Q: How does a small helical binder hold a site that mixes greasy side chains, charged groups and exposed loop backbone? The target is the UPF0102 protein D6850_00035 from Roseovarius.

Target sequence: MMTMVLLDPVDGRRAPPVARRARGRRAYNSGLAAEERAVALYTAAGLRLLERRWRGASGEIDLILADGDEIVFAEVKQARTHDAAIASLRPEQMRRIHAAGSEYLERCPNGQLSEVRFDLAVVDGAGRCDIMEGAFSHF

Starting binder, 63 residues: RRPRRRRRENSEELLEESWRRIKELLRALRSSGGRHSADRAAAMAEYQRALREFRRLLRELEQ

Folding the sequences together gives this model.
């Protein structure tokens, strides 16, 4: 239910006929499209989506997924190329996802003993998503 | 007690350099090809060492 509210009600399944407003929403929806590409790859690999754009006191996590018993926290970066997406990474983003991840784990049954992984998903201008598993697990 | 301003500026410079190296190594990992090659294993080890160093520097700044 919450996913439908985040994805659908104000924007609809199809873009509204008002082209100018749709174009402004297009820039916003490009960020959503990058996250959707990453989710599609994760779910095709068998992971289950737990949260999208989860906000804790320490920051926001783009995606939280389960890979069996492992909790996966993913940052999604979009740029013209995959290398440019990597170049745009800032350490504050990684610090926040780790702090927010630790906060999220306190709500999980295994707490801080949970198996966790911190991934980077990079999406280029053509929408090609490359997932770098565990890129920041040791951060 | 150490001079907070000077030591912090130097530590922040080291942290920025460490982060640039992490991004360079991460790009190299994407380029390295096969997941189990000796070149990839060495690149992964170097990347993980760089991440540990960055984390150490960050903890020192958050003293």
């Amino acid at each position: 239910m919450m996913t439908m509210v985040l994805l659908d009600p104000v924007d609809g399944r199809r873009a509204p006929p008002v082209a100018r407003r749709a174009r402004g929403r297009r820039a916003y929806n490009s960020g959503l499209a990058a996250e959707e590409r990453a989710v599609a790859l994760y779910t095709a690999a068998g992971l289950r989506l737990l949260e999208r754009r989860w906000r804790g006191a320490s920051g926001e996590i783009d995606l939280i997924l389960a890979d069996g018993d492992e909790i996966v926290f993913a940052e999604v970066k979009q740029a013209r190329t995959h290398d440019a997406a990597i170049a745009s990474l800032r350490p504050e983003q990684m610090r926040r996802i780790h702090a927010a991840g630790s906060e999220y784990l306190e709500r999980c049954p295994n707490g801080q003993l949970s198996e966790v992984r911190f991934d980077l998903a990079v999406v280029d201008g053509a929408g090609r998503c490359d997932i770098m598993e565990g890129a920041f697990s040791h951060f | 007690r150490r001079p907070r301003r000077r030591r912090r500026e130097n530590s922040e410079e080291l942290l920025e350099e460490s982060w640039r190296r992490i991004k360079e190594l991460l790009r190299a990992l994407r380029s390295s090809g096969g997941r189990h090659s000796a070149d990839r294993a060495a690149a992964m080890a170097e990347y993980q060492r760089a991440l540990r160093e960055f984390r150490r520097l960050l903890r020192e700044l958050e003293q």

A: It has to cover the nonpolar surface while giving polar groups partners in place of water. Every structure and outcome here is computed, not measured. Initially, the binder's first helix sets W19, K23, L26, R27 and R30 against the target, mainly along H82 to P91, while its second brings Y47, L51, F54 and R55 to the loop from A135 to F139 and ends near R95. Each step mutates the best binder so far, the parent sequence.

Q: How is binding affected by R30→E?

A: Very negatively, in the prediction. The binder's R30, on the first helix, forms salt bridges with the target's D83 and D130, hydrogen-bonds to H82 and lies against M132. Glutamate would put a negative charge between those carboxylates, and repulsion probably explains why no reliable complex emerges.

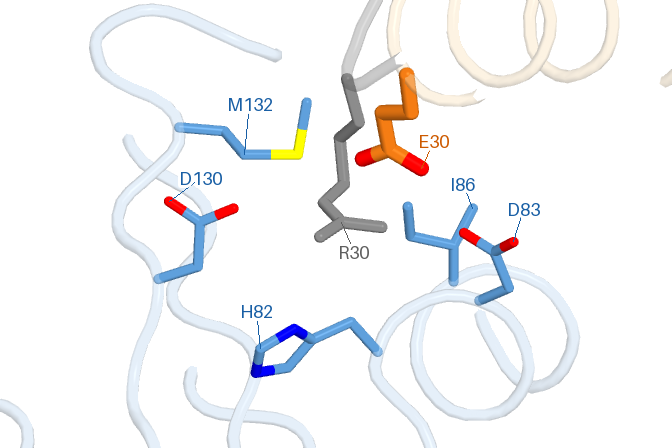
R30→E is overlaid on the parent's pose near target H82, D83 and D130, with the old side chain gray, the new one orange and target residues blue. The close-ups each come from a single predicted structure, whose polar contacts are dashed; the text follows the consensus of the predictions, so the two can differ.

Q: What is your best estimate: does K23→A/L26→W strengthen, weaken or preserve binding?

A: Roughly preserves it, by this estimate, though the binder sits differently. A23 still touches the target's I86 but loses the lysine's hydrogen bond to the A87 backbone. W26 keeps I86 and M132, trading F136 for V122 and D130. The larger ring may offset the smaller alanine, but their effects cannot be separated. The parent sequence stays.

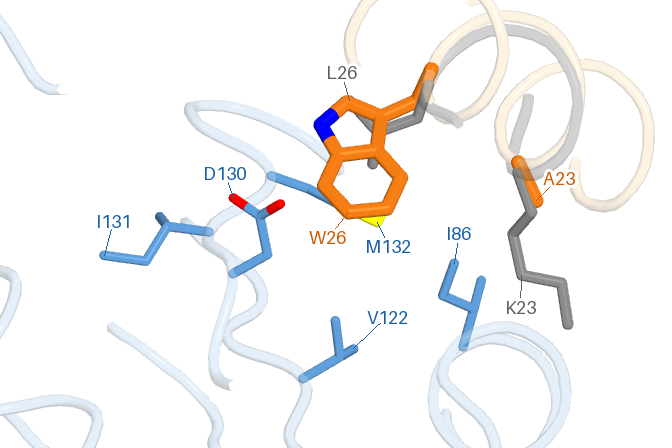
K23→A/L26→W is shown near target I86, V122, D130 and M132, with the old binder overlaid on the new pose.

Q: True or false: L26→E would boost affinity.

A: False; predicted affinity falls steeply, and the binder's placement becomes uncertain. L26 rests on the target's I86, M132 and F136. Burying a carboxylate there would likely strip away its water and offer nothing in return.

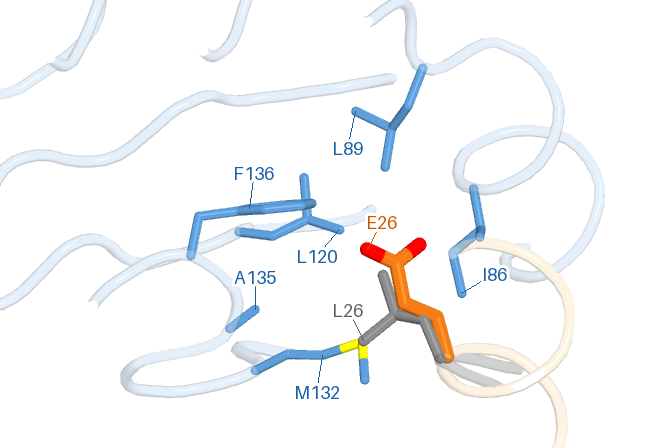
L26→E is overlaid on the parent's pose among target I86, M132 and F136.

Q: Can you tell me whether L26→P improves or worsens binding?

A: It is predicted to worsen it greatly, again without a dependable arrangement. Proline is nonpolar, but has less reach toward the same patch and lacks the amide hydrogen that a helix needs. It probably distorts the first helix.

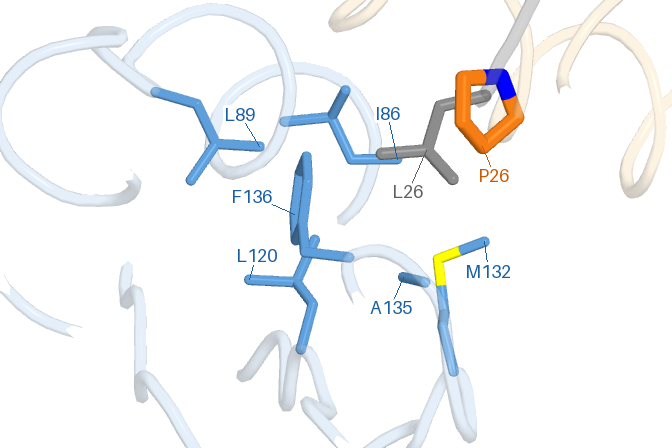
L26→P is overlaid on the parent's pose beside target I86, M132 and F136.

Q: What does R55→E do to binding?

A: It harms it, as modelled. R55, on the second helix, lies against the target's F139, whereas E55 only grazes H138. The binder shifts, and its L51 picks up F139. An aromatic face generally suits arginine better than a carboxylate, which may account for the decline.

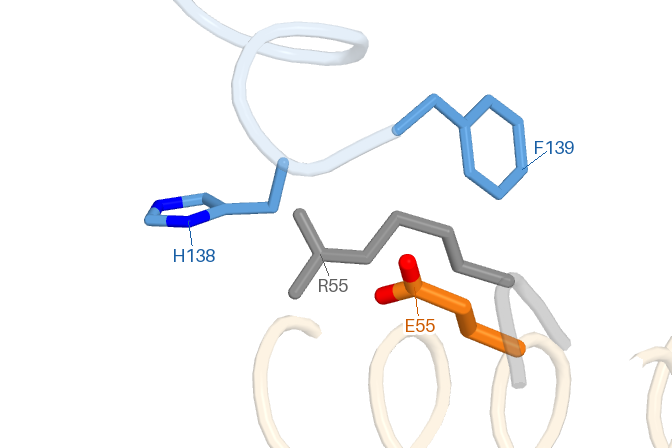
R55→E is shown beside target H138 and F139.

Q: Would you expect I22→V/K23→P to strengthen, weaken or preserve binding?

A: Weaken it, by this estimate, leaving no trustworthy pose. The binder's I22 has no lasting target contact, but K23 touches I86 and hydrogen-bonds to the A87 backbone. A mid-helix proline is the likelier culprit, though the valine is not tested alone.

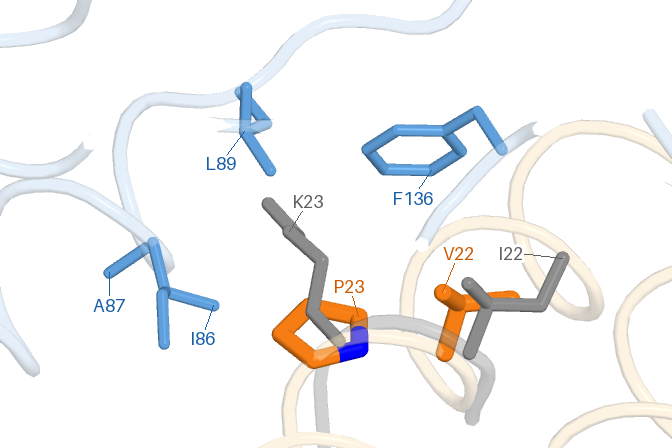
I22→V/K23→P is overlaid on the parent's pose near target I86, A87, L89 and F136.

Q: True or false: R27→N would raise affinity.

A: False; computed affinity drops sharply, and the complex is unresolved. R27 lies along the target's D83 and I86 without a salt bridge, so its hydrocarbon stem may be what counts. Short, polar asparagine offers little comparable surface.

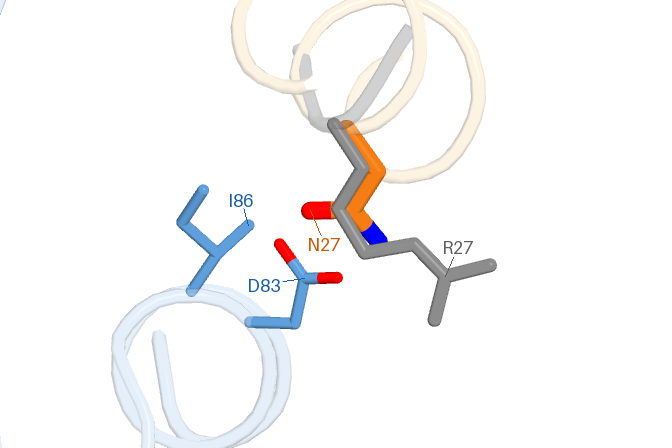
R27→N is overlaid on the parent's pose by target D83 and I86.

Q: Does R27→H improve or worsen binding?

A: It worsens it greatly in the prediction, with no convincing placement. Histidine's rigid, polar ring is presumably a poor substitute for a flexible chain lying against the target's I86.

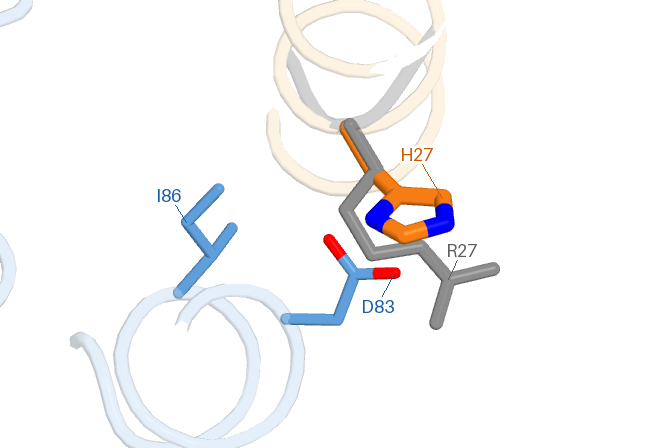
R27→H is overlaid on the parent's pose by target D83 and I86.

Q: How is binding affected by R27→Y?

A: Negatively, as computed, though less severely than by asparagine or histidine. The pose remains doubtful. Tyrosine supplies more nonpolar surface, but its broad ring may fit awkwardly against the target's D83 and I86.

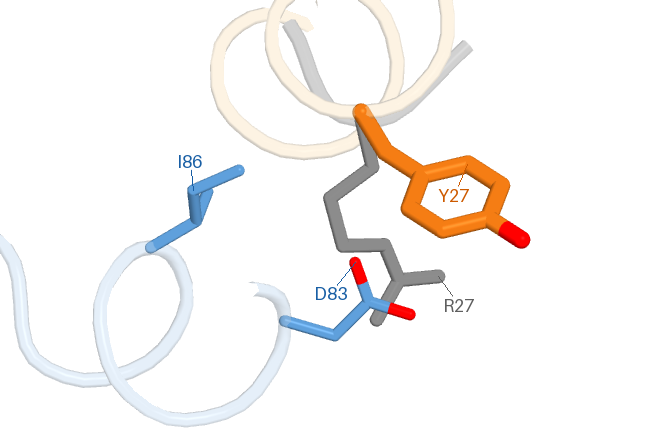
R27→Y is shown with target D83 and I86.

Q: What is your estimate for E62→K: stronger, weaker or unchanged binding?

A: Much weaker, by this estimate, with the docking uncertain. E62, at the end of the second helix, forms a salt bridge with the target's R95. Lysine would turn that attraction into repulsion. The starting binder is still the parent sequence.

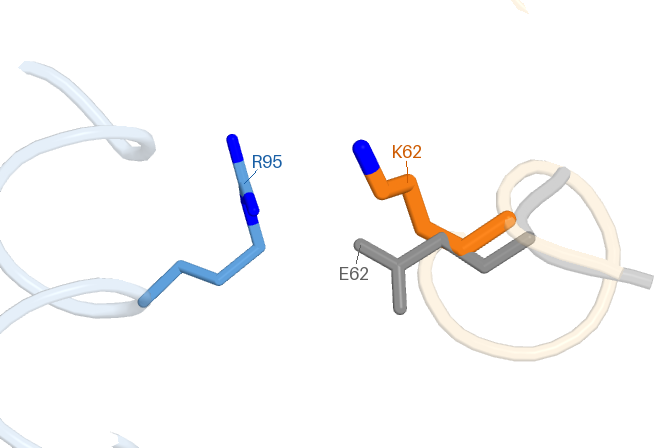
E62→K is overlaid on the parent's pose opposite target R95.

Q: True or false: L51→K would boost affinity.

A: True, predicted affinity rises greatly. L51, on the second helix, touches the target's F136; K51 instead lies against F139 and hydrogen-bonds to the S137 backbone. Lysine seems to suit this loop by combining a greasy stem with a donor at its tip. The binder also shifts, bringing its I22 onto F139, K23 onto L89 and F54 onto M94, which may contribute. This becomes the parent sequence.

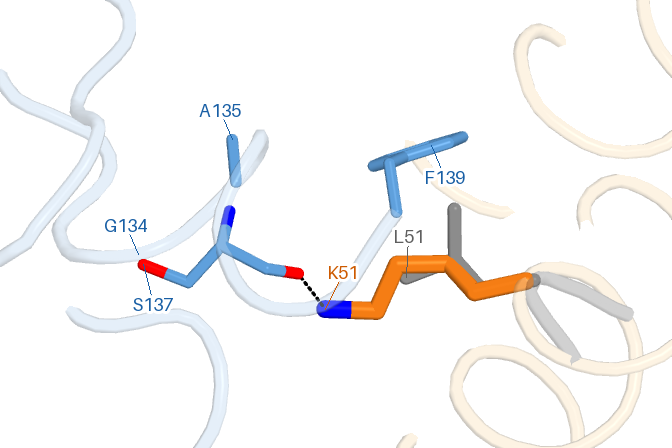
L51→K is shown near target S137 and F139, with the old binder overlaid on the new pose.

Q: Can you tell me whether R27→I/S31→R improves or worsens binding?

A: It improves it, according to the prediction. I27 keeps the contacts with the target's D83 and I86, consistent with a preference for aliphatic surface here. One helical turn along, S31 scarcely reaches D83, whereas R31 forms a salt bridge with it. The binder's R30 also gains I86. Neither mutation can take sole credit, and both are carried forward.

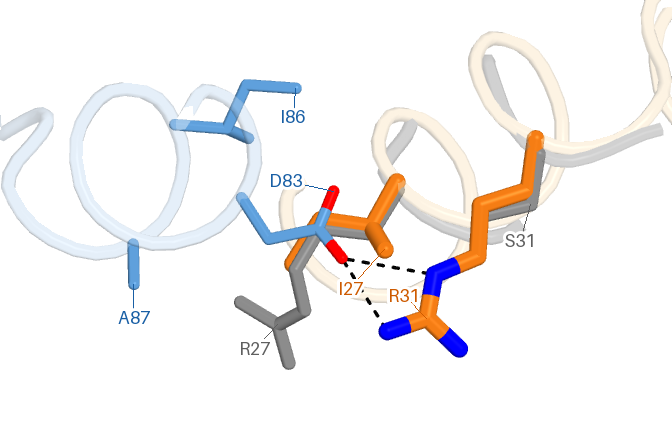
R27→I/S31→R is shown against target D83, I86 and A87.

Q: How does R30→H affect binding?

A: It hardly does, as modelled. H30 gives up the salt bridges to the target's D83 and D130, but hydrogen-bonds to H82 and D130 and keeps touching I86 and M132. A positive charge therefore seems dispensable here, at least with the binder's R31 available for D83. The parent sequence keeps arginine.

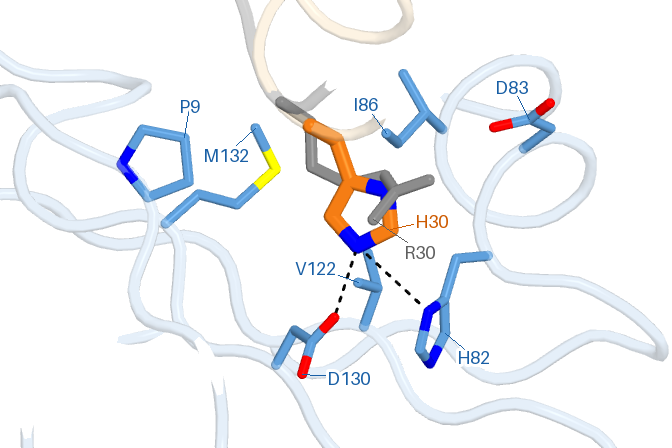
R30→H is shown among target H82, D83, I86, D130 and M132.

Q: By your estimate, does L29→R/R35→L strengthen, weaken or preserve binding?

A: The estimate is that it weakens it. L29, on the first helix, only brushes the target's M132; R29 rests on it and hydrogen-bonds to the E133 backbone. Position 35, in the binder's loop, has no consistent contact either way. Elsewhere, R30 packs against D130 but leaves I86, and F54 loses M94. These changes do not clearly explain the decline or assign it to either mutation.

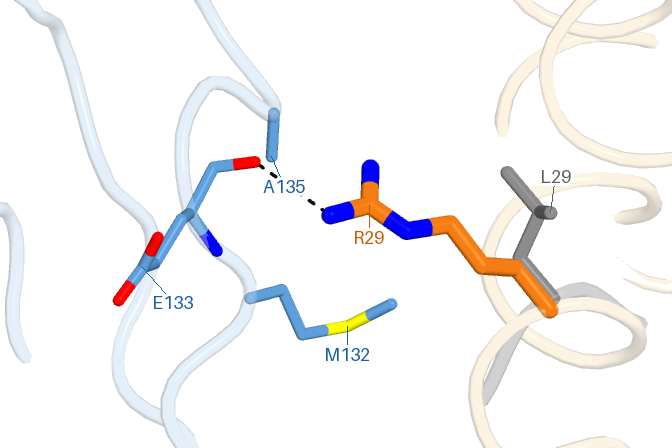
L29→R is shown near target M132, E133 and A135.

Q: True or false: K51→L/R55→Q would increase affinity.

A: False; expected affinity goes down. L51 still touches the target's F139 but cannot make lysine's hydrogen bond to S137. Q55 keeps the F139 contact and the bond to the H138 backbone, adding one to the F139 backbone, while the binder's Q48 gains H138. On the first helix, however, I22 loses F139, and K23 loses I86 and its bond to the L89 backbone. Given the earlier L51→K result, removing lysine is the likelier cause.

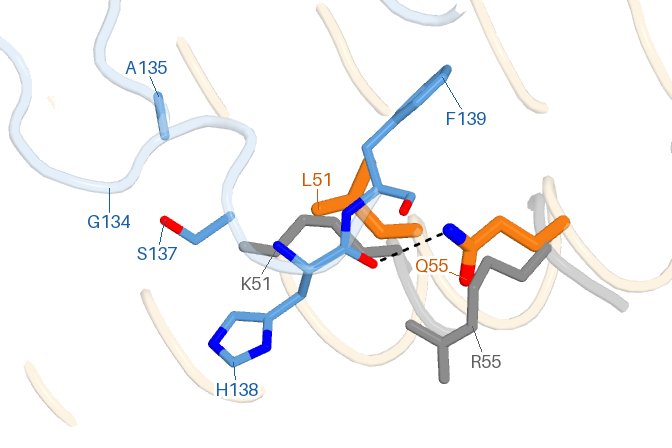
K51→L/R55→Q is shown along target S137, H138 and F139.

Q: In the current parent sequence, does L26→E improve or worsen binding?

A: It is again predicted to worsen it greatly, with no credible pose. L26 now sits on the target's I86, M132 and A135. That setting is still nonpolar, and the gains elsewhere apparently cannot pay for burying a charge.

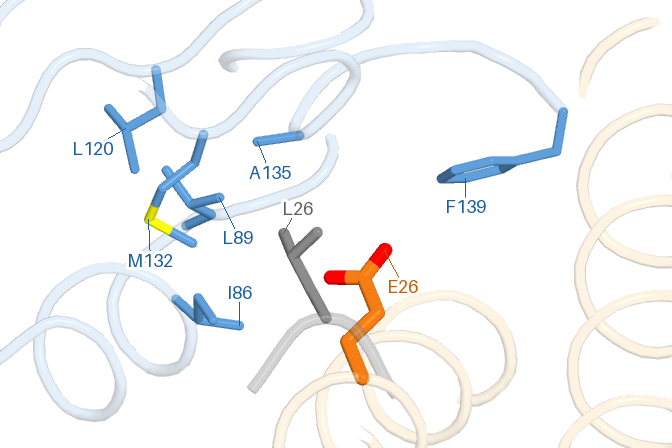
L26→E is overlaid on the parent's pose near target I86, M132 and A135.

Q: How is binding affected by L29→A?

A: Positively, in the prediction. Alanine, like leucine, just skims the target's M132, so the changes lie elsewhere. The binder's R35 now meets I131 and E133, and its R40 forms a salt bridge with D130, although I22 leaves F139 and K23 loses I86 and the L89 backbone bond. Less bulk may let the loop and the start of the second helix settle closer. The mutation is kept.

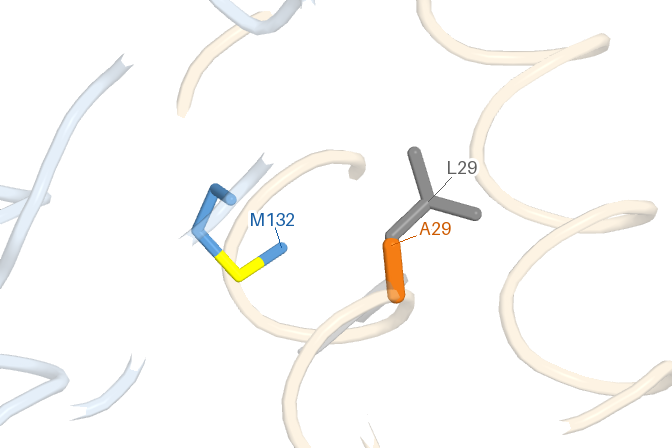
L29→A is shown beside target M132.

Q: Which design comes out best overall?

A: The one carrying R27→I/L29→A/S31→R/L51→K, whose interface is confidently modelled and whose predicted binding is far better than the starting binder's.

Final sequence: RRPRRRRRENSEELLEESWRRIKELLIAARRSGGRHSADRAAAMAEYQRAKREFRRLLRELEQ

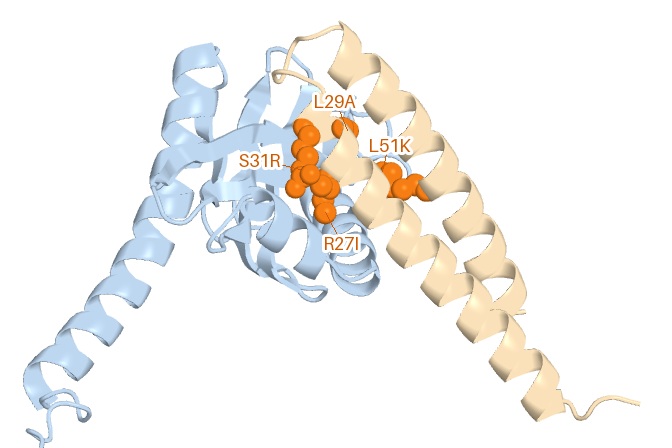
The final complex shows the target in pale blue, the binder in pale orange and side chains that differ from the start as orange spheres.

Q: What does this target want from a binder?

A: The predictions favor a nonpolar center bordered by matching charges and hydrogen-bond donors. On the first helix, position 26 needs a sizeable hydrophobic side chain against the target's I86 and M132. Position 27 appears to prefer aliphatic surface, from arginine or from isoleucine paired with R31, and position 29 does best small. The target's acidic D83 and D130 are met by the binder's R30, R31 and R40, with histidine tolerated at 30.

On the second helix, the predictions favor lysine at 51 to reach the target's loop backbone, arginine at 55 against F139, and glutamate at 62, which initially pairs with R95, although that bridge is not among the final contacts. The binder's W19, Y47 and F54 supply aromatic contacts at both start and finish, but are never varied.

They disfavor glutamate at 26, 30 or 55, lysine at 62, asparagine, histidine or tyrosine at 27, and proline within the first helix.